# A minibinder for a DUF5655 domain

The target is a DUF5655 domain-containing protein from unclassified Candidatus Bathyarchaeota.

Target sequence: MRERLESLLERYSDIIASVEEFSLVERPGVAVLRLKLNLRDASTLYIREIWVRGRLEAYSYYRIVEGEVSEGWNNARHHPDIRTFPHHKHVGGRVEPLETPSLEAFLEAVRRALEDQAGEVRDRS

Starting binder: MNKKPSSKMSFEELMAYLIEALDREDEALDKNGVSPEYDEAFENYDEGLDAMNEYLDEQEKKQ

The predicted pose of the binder on its target:
């Protein structure tokens, strides 16, 4: 688990300004993760994972921009009408299907969002 | 969450507490967006993680 997380943090070091919190509790058959990442655009990622017997039982991946949720992925069982139930994402106050519920996919989506923001700023300046 | 988690809770109770914190986070987001209830759910998860860590440390001392 720790090596996976350190590898991901290195892979996405281009968007990470600092790792504010890294808490991992790991035992045979269970892992509980809390990450808090400050991104270079001043947004924050909150990453929580609960693993049971090598399977991701519950997760919550949130990007906070100026105190609001810009994008959030989780598998809480509150959205039974979503095609990918229980997996879903919150985008712009809407709940949408989530086809690839993984931390790597979330970080990649965040990287793309930051690249789009950087392109817009350069065009206006 | 109507009580603080503790290392005196069972492993199953601590796991349920952590999962419930994530459930409450999503519920709060649906109702009010980022709000005191949403922030409380974040804090509950952190407290649950600390309690789980203490629980596991105490199990190691029994070895």
């Amino acid at each position: 688990m720790r090596e996976r997380l350190e590898s991901l943090l290195e892979r996405y070091s281009d968007i990470i300004a600092s790792v504010e919190e890294f808490s991992l509790v790991e035992r045979p058959g269970v892992a509980v993760l809390r990450l808090k990442l400050n991104l270079r655009d001043a947004s924050t990622l909150y990453i929580r994972e609960i693993w049971v017997r090598g399977r991701l039982e519950a997760y919550s991946y949130y990007r906070i921009v100026e105190g609001e949720v810009s994008e959030g992925w989780n598998n809480a069982r509150h959205h039974p009408d979503i095609r990918t139930f229980p997996h879903h994402k919150h985008v712009g106050g809407r709940v949408e299907p989530l086809e690839t519920p993984s931390l790597e996919a979330f970080l990649e989506a965040v990287r793309r969002a930051l690249e789009d923001q950087a392109g817009e700023v350069r065009d206006r300046s | 969450m109507n009580k603080k988690p503790s290392s005196k809770m069972s492993f199953e109770e601590l796991m349920a507490y952590l999962i419930e914190a994530l459930d409450r986070e999503d519920e709060a987001l649906d109702k009010n967006g980022v709000s005191p209830e949403y922030d409380e759910a974040f804090e509950n998860y952190d407290e649950g993680l600390d309690a789980m860590n203490e629980y596991l440390d105490e199990q190691e001392k029994k070895q």

All structures and binding changes here are computed predictions, not laboratory measurements.

## Helix 1 and the target's sheet

Q: What does E25R do in the binder's first helix?

A: It is predicted to be very harmful. E25 forms a salt bridge with target R48, hydrogen-bonds to S60 and touches Y62. Arginine keeps only the S60 bond, and the binder shifts. Replacing an attractive charge with a repulsive one is the likely cause.

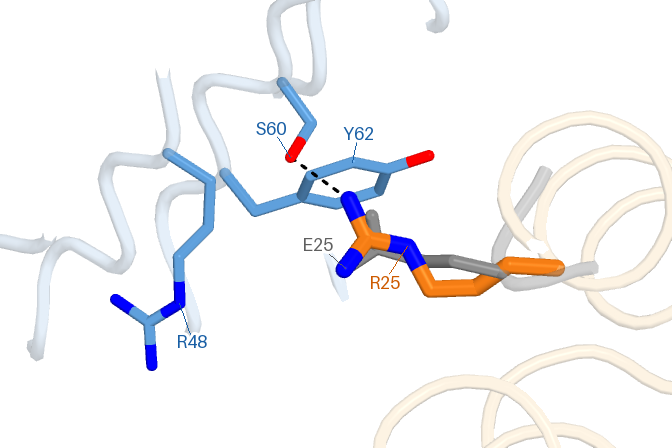
E25R with target R48, S60 and Y62; close-ups show the old side chain gray, the new one orange and target residues blue. These views use one predicted model apiece and draw its polar contacts as dashes; the text follows the consensus of the predictions, so the two can differ.

Q: How about L18I, in the same helix?

A: Computed binding drops sharply. Leucine rests on target V32, whereas isoleucine meets I50, which binder Y45 stops touching. Both are hydrophobic, so isoleucine's branch close to the backbone may be the poor fit.

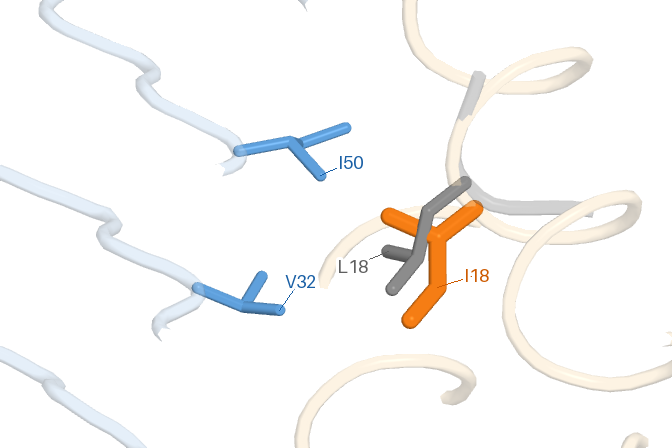
L18I with target V32 and I50.

Q: What happens with D26N, further along?

A: This mutant comes out ahead in the prediction and becomes the working design. D26 hydrogen-bonds to target N74, H78, H79, H88 and H90. Asparagine instead bonds to S60 and lies against N74, while binder D23 picks up H78. Despite the lost bonds, a neutral amide may be easier to bury here than a charge.

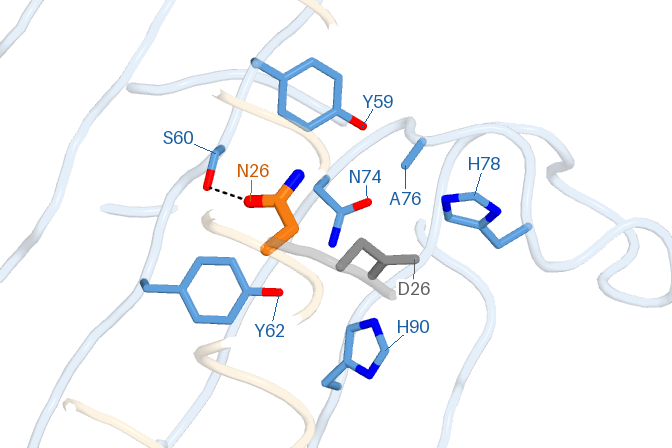
D26N with target S60, N74, H78 and H90.

## Helix 2 and the target's R34, R48 and V32

Q: What does the same swap do in helix 2, as D46N?

A: It is expected to reduce affinity. The salt bridge to target R34 becomes a hydrogen bond, and binder Y45 loses its bond to the target's L33 backbone. In this setting, the amide seems to anchor the helix less well.

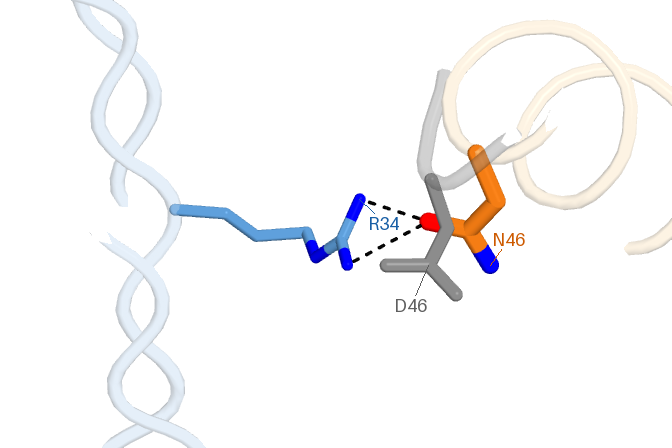
D46N with target R34.

Q: What about changing both helices with E25Y/F42E?

A: The pair falls far behind in the prediction. Y25 lies against target R48 and S60, without the salt bridge. F42 had touched target E21, R34 and R48; glutamate pairs with R48 but sits near the like-charged E21. Either mutation could be responsible.

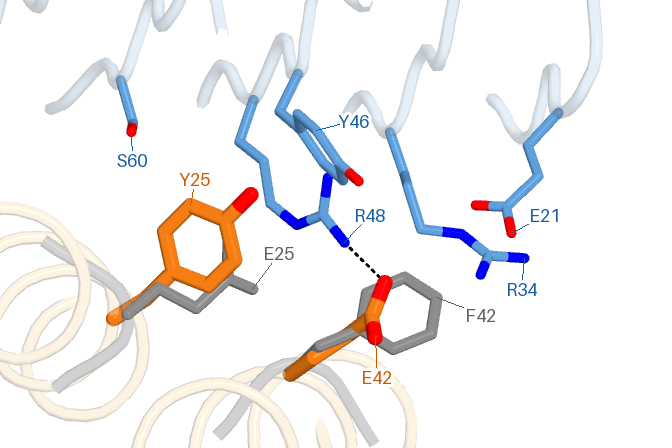
E25Y/F42E with target E21, R34, R48 and S60.

Q: How does M52A fare, later in helix 2?

A: It is predicted to be helpful and joins the working design. Methionine only grazes target V25 and V32, and alanine makes no lasting contact. Elsewhere, binder F11 gains target V52 and R53, and M15 trades I50 for V30. Removing bulk may let helix 1 settle differently.

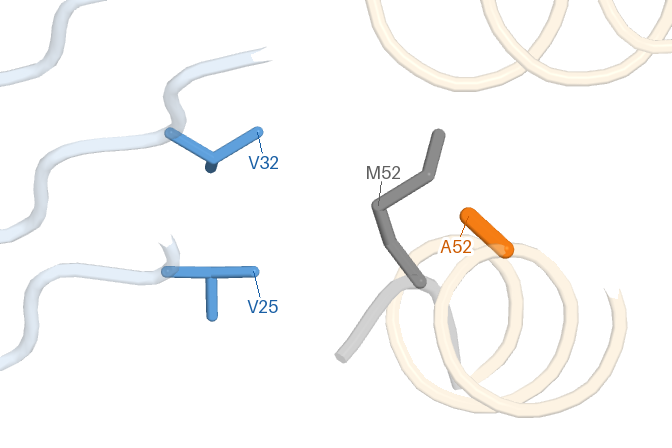
M52A with target V25 and V32.

## The polar middle of helix 1

Q: What follows from E25Q?

A: Computed binding goes down. Glutamine has nearly glutamate's shape, but offers target R48 a hydrogen bond in place of a salt bridge. Together with the arginine and tyrosine mutants, this suggests the negative charge matters.

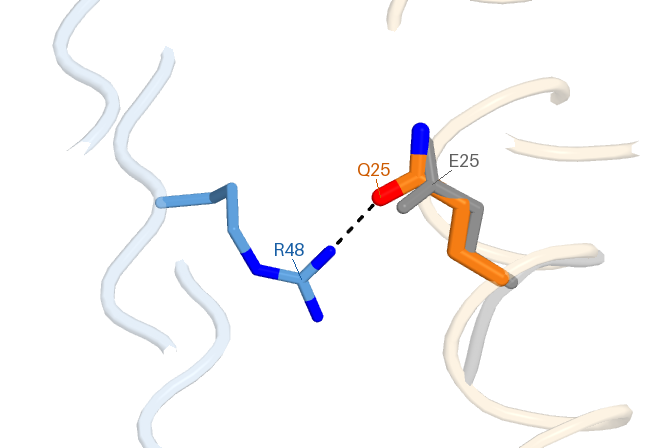
E25Q with target R48.

Q: And the nearby pair D23E/E27N?

A: It is predicted to be harmful. D23 hydrogen-bonds to target H78, while the longer glutamate rests against A76. Position 27 goes from no persistent contact to brushing H78. The lost bond is a plausible cause, though neither mutation is tested alone.

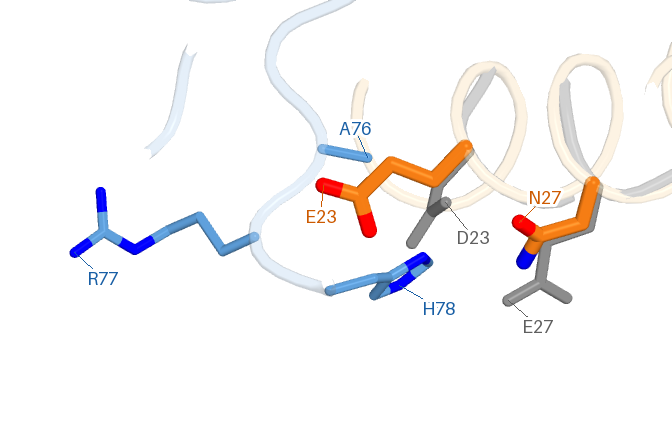
D23E/E27N with target A76 and H78.

Q: What does reversing a charge with R24E do?

A: It looks harmless in the prediction, but brings no gain and is not kept. Arginine only skims target H78 and glutamate has no regular partner, so this position probably contributes little.

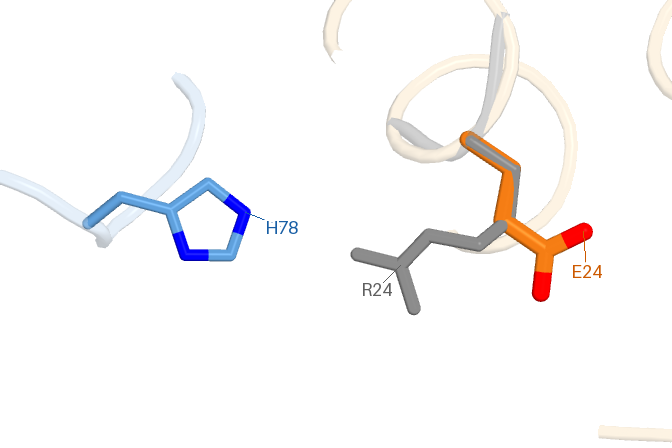
R24E with target H78.

## Around the target's Y62, R27 and loops

Q: How does L29F perform, late in helix 1?

A: It is expected to reduce affinity. Leucine touches target Y62, and phenylalanine adds Y46, I64 and V69. However, binder F42 loses target R48 and Y45 loses I50. The ring may gain its contacts at the expense of helix 2's fit.

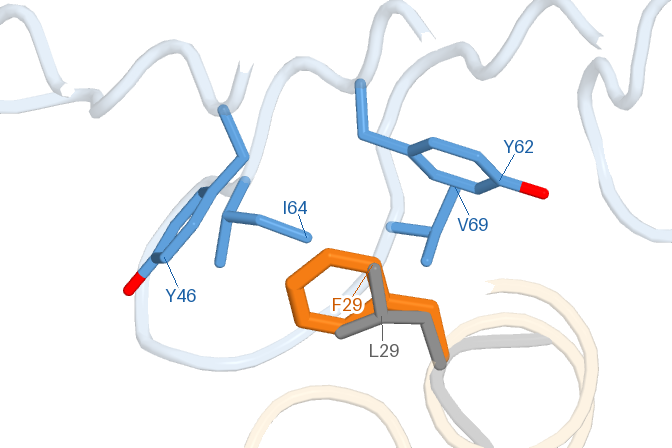
L29F with target Y46, Y62, I64 and V69.

Q: What about D57K, near the end of helix 2?

A: This mutant comes out behind in the prediction. Aspartate forms a salt bridge with target R27, which lysine hardly reaches. A positive side chain is probably a poor neighbor for that arginine.

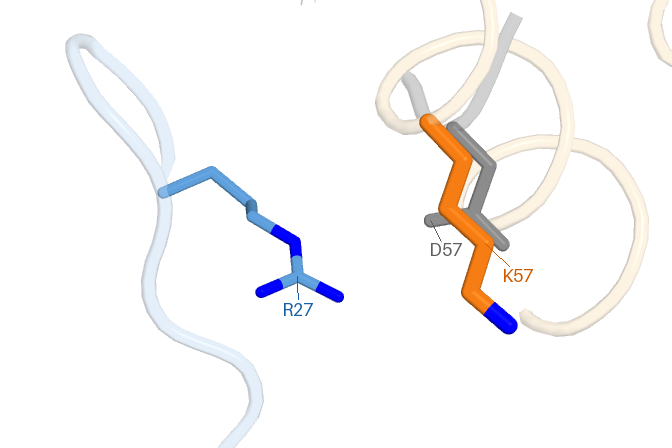
D57K with target R27.

Q: What happens with I19Q/N26D in helix 1?

A: Computed binding falls steeply. I19 sits on target I50 and A58, but glutamine meets R77 instead. D26 gives up target S60 for bonds to N74, H79, H88 and H90, and the binder shifts. The result agrees with the earlier preference for N26, although losing hydrophobic I19 could also explain it.

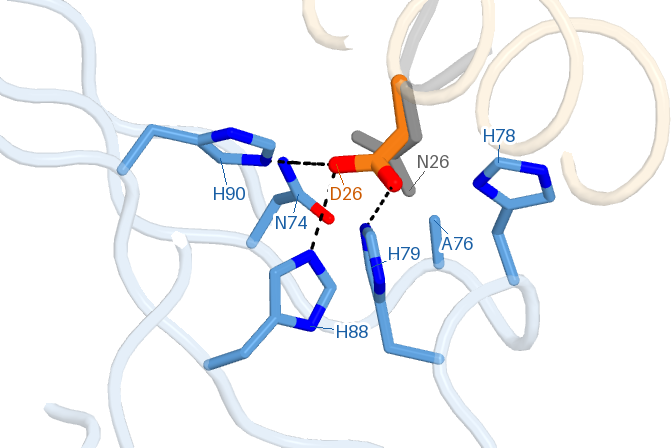
N26D with target N74, H79, H88 and H90, with the old binder overlaid on the new pose.

Q: How do two tyrosines, L29Y/F42Y, fare?

A: They are predicted to be very harmful. Y29 extends beyond target Y62 to V69 and H90, while position 42 keeps R48 and exchanges R34 for Y46. The binder moves, and its F11 and M15 leave target V52. A ring at 29 may again be too bulky, but its share cannot be separated.

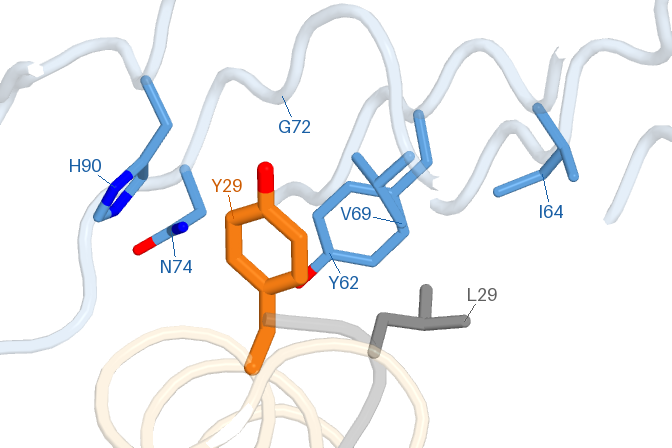
L29Y with target Y62, V69 and H90.

Q: What does L22Y do in the middle of helix 1?

A: It is expected to reduce affinity greatly. Leucine nestles among target R48, I50, A58 and S60. Tyrosine leaves the first two and hydrogen-bonds to Y59, N75 and A76, while binder I19 and D23 lose contacts. The site seems better sized for leucine.

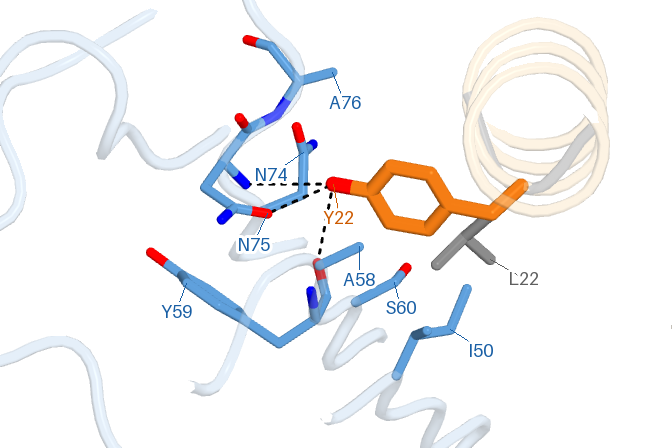
L22Y with target I50, A58, Y59, S60, N75 and A76.

## The target's R34, V25 and H90

Q: What comes of combining F42A/D46N in helix 2?

A: Computed binding goes up, and both mutations enter the working design. Alanine barely reaches target R34 and R48, where phenylalanine had rested. N46 touches R34 without a salt bridge, and binder L18 regains target V32. D46N alone was predicted to hurt an earlier design, so removing the ring may be what helps, but F42A is never tested alone.

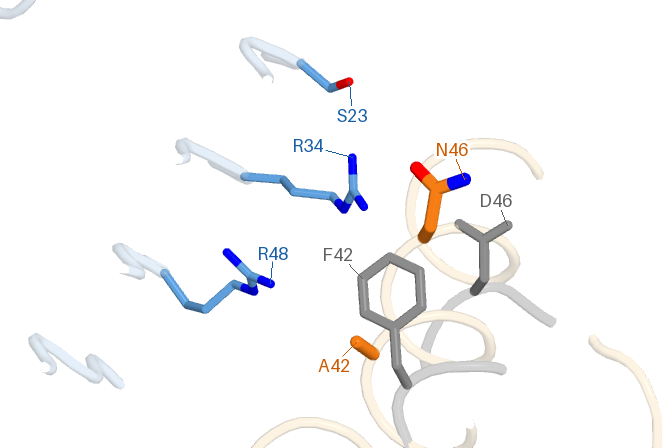
F42A/D46N with target R34 and R48.

Q: How about N53F, further down that helix?

A: It lands far behind in the prediction. Asparagine touches target V25 and hydrogen-bonds to R27. Phenylalanine loses that bond and spreads onto V32, which binder L18 no longer contacts. The ring may crowd out a useful neighbor.

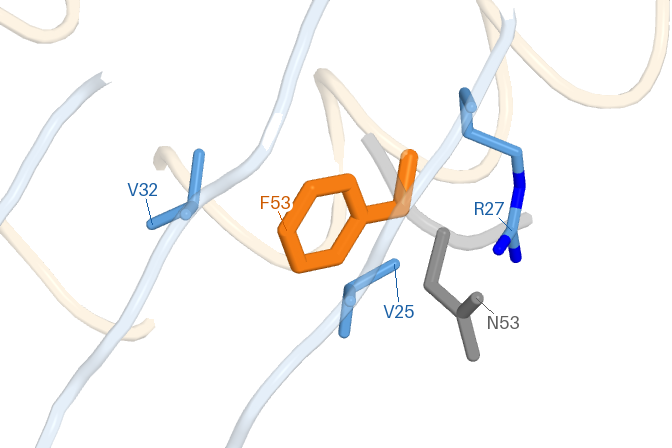
N53F with target V25, R27 and V32.

Q: What is the effect of N46E?

A: Computed binding is essentially unchanged, so N46 stays. Glutamate restores a salt bridge to target R34, while binder M15 and L56 lose target V30. These changes may cancel, or the charge may matter little once F42 is gone.

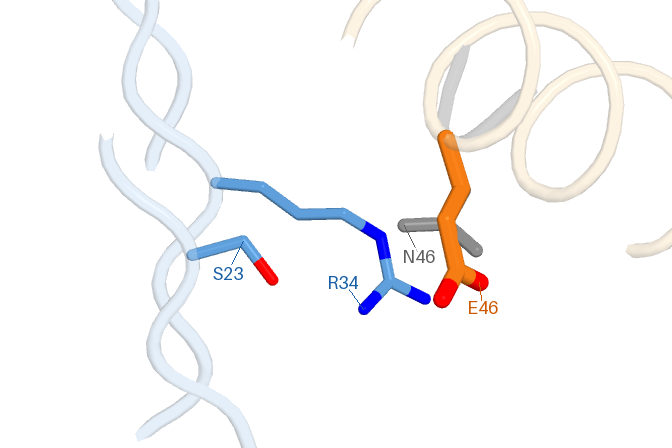
N46E with target R34.

Q: And D30E, late in helix 1?

A: It is predicted to be harmless, with no benefit, and is not kept. Aspartate hydrogen-bonds to target Y62 and H90. Glutamate touches both but bonds only to Y62, so either length appears to fit.

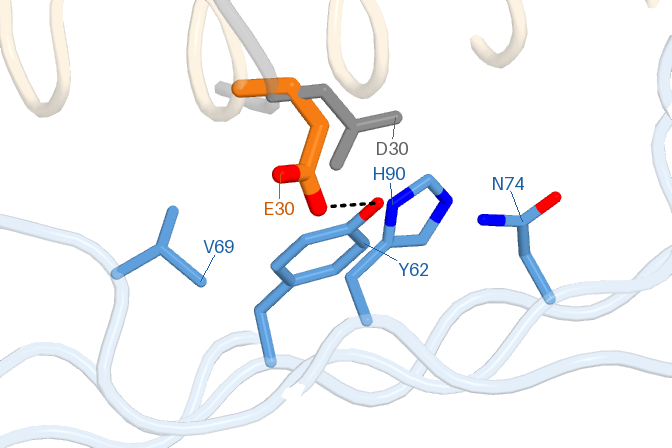
D30E with target Y62 and H90.

## What this target wants

The best design carries D26N/F42A/D46N/M52A. It comes out far ahead of the start in the prediction, with a confidently modelled interface.

Final binder: MNKKPSSKMSFEELMAYLIEALDRENEALDKNGVSPEYDEAAENYNEGLDAANEYLDEQEKKQ

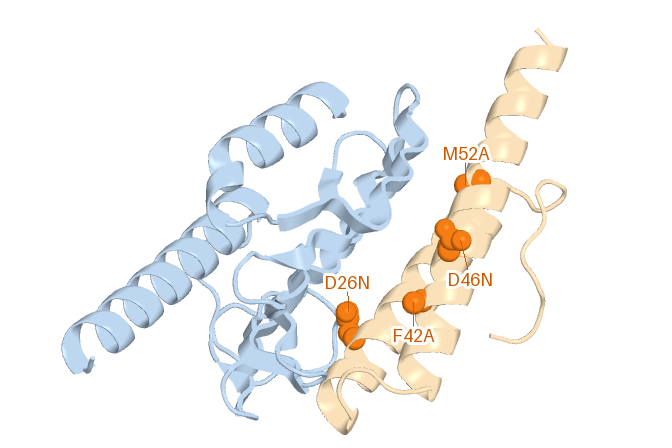
The final complex, with the target pale blue, the binder pale orange and side chains that differ from the start as orange spheres.

The predictions favor hydrophobic side chains of the right shape against the target's sheet: binder L18 on target V32, L22 beside A58 and S60, and L29 on Y62. Binder F11, M15, V34, Y38, Y45, L49 and L56 also make contacts, though none is mutated here.

Among polar positions, they favor acids at binder 25 and 57, facing target R48 and R27, and asparagines at 26 and 53, bonding to target S60 and R27. Binder D23 seems worth keeping for target H78. Alanine is favored at binder 52, and at 42 alongside N46. In that setting, 46 also accepts glutamate, as does 30.

They argue against positive charges at binder 25 and 57, isoleucine at 18, and aromatic rings at 22, 29 and 53. Extra contacts at one position can cost the fit of its neighbors.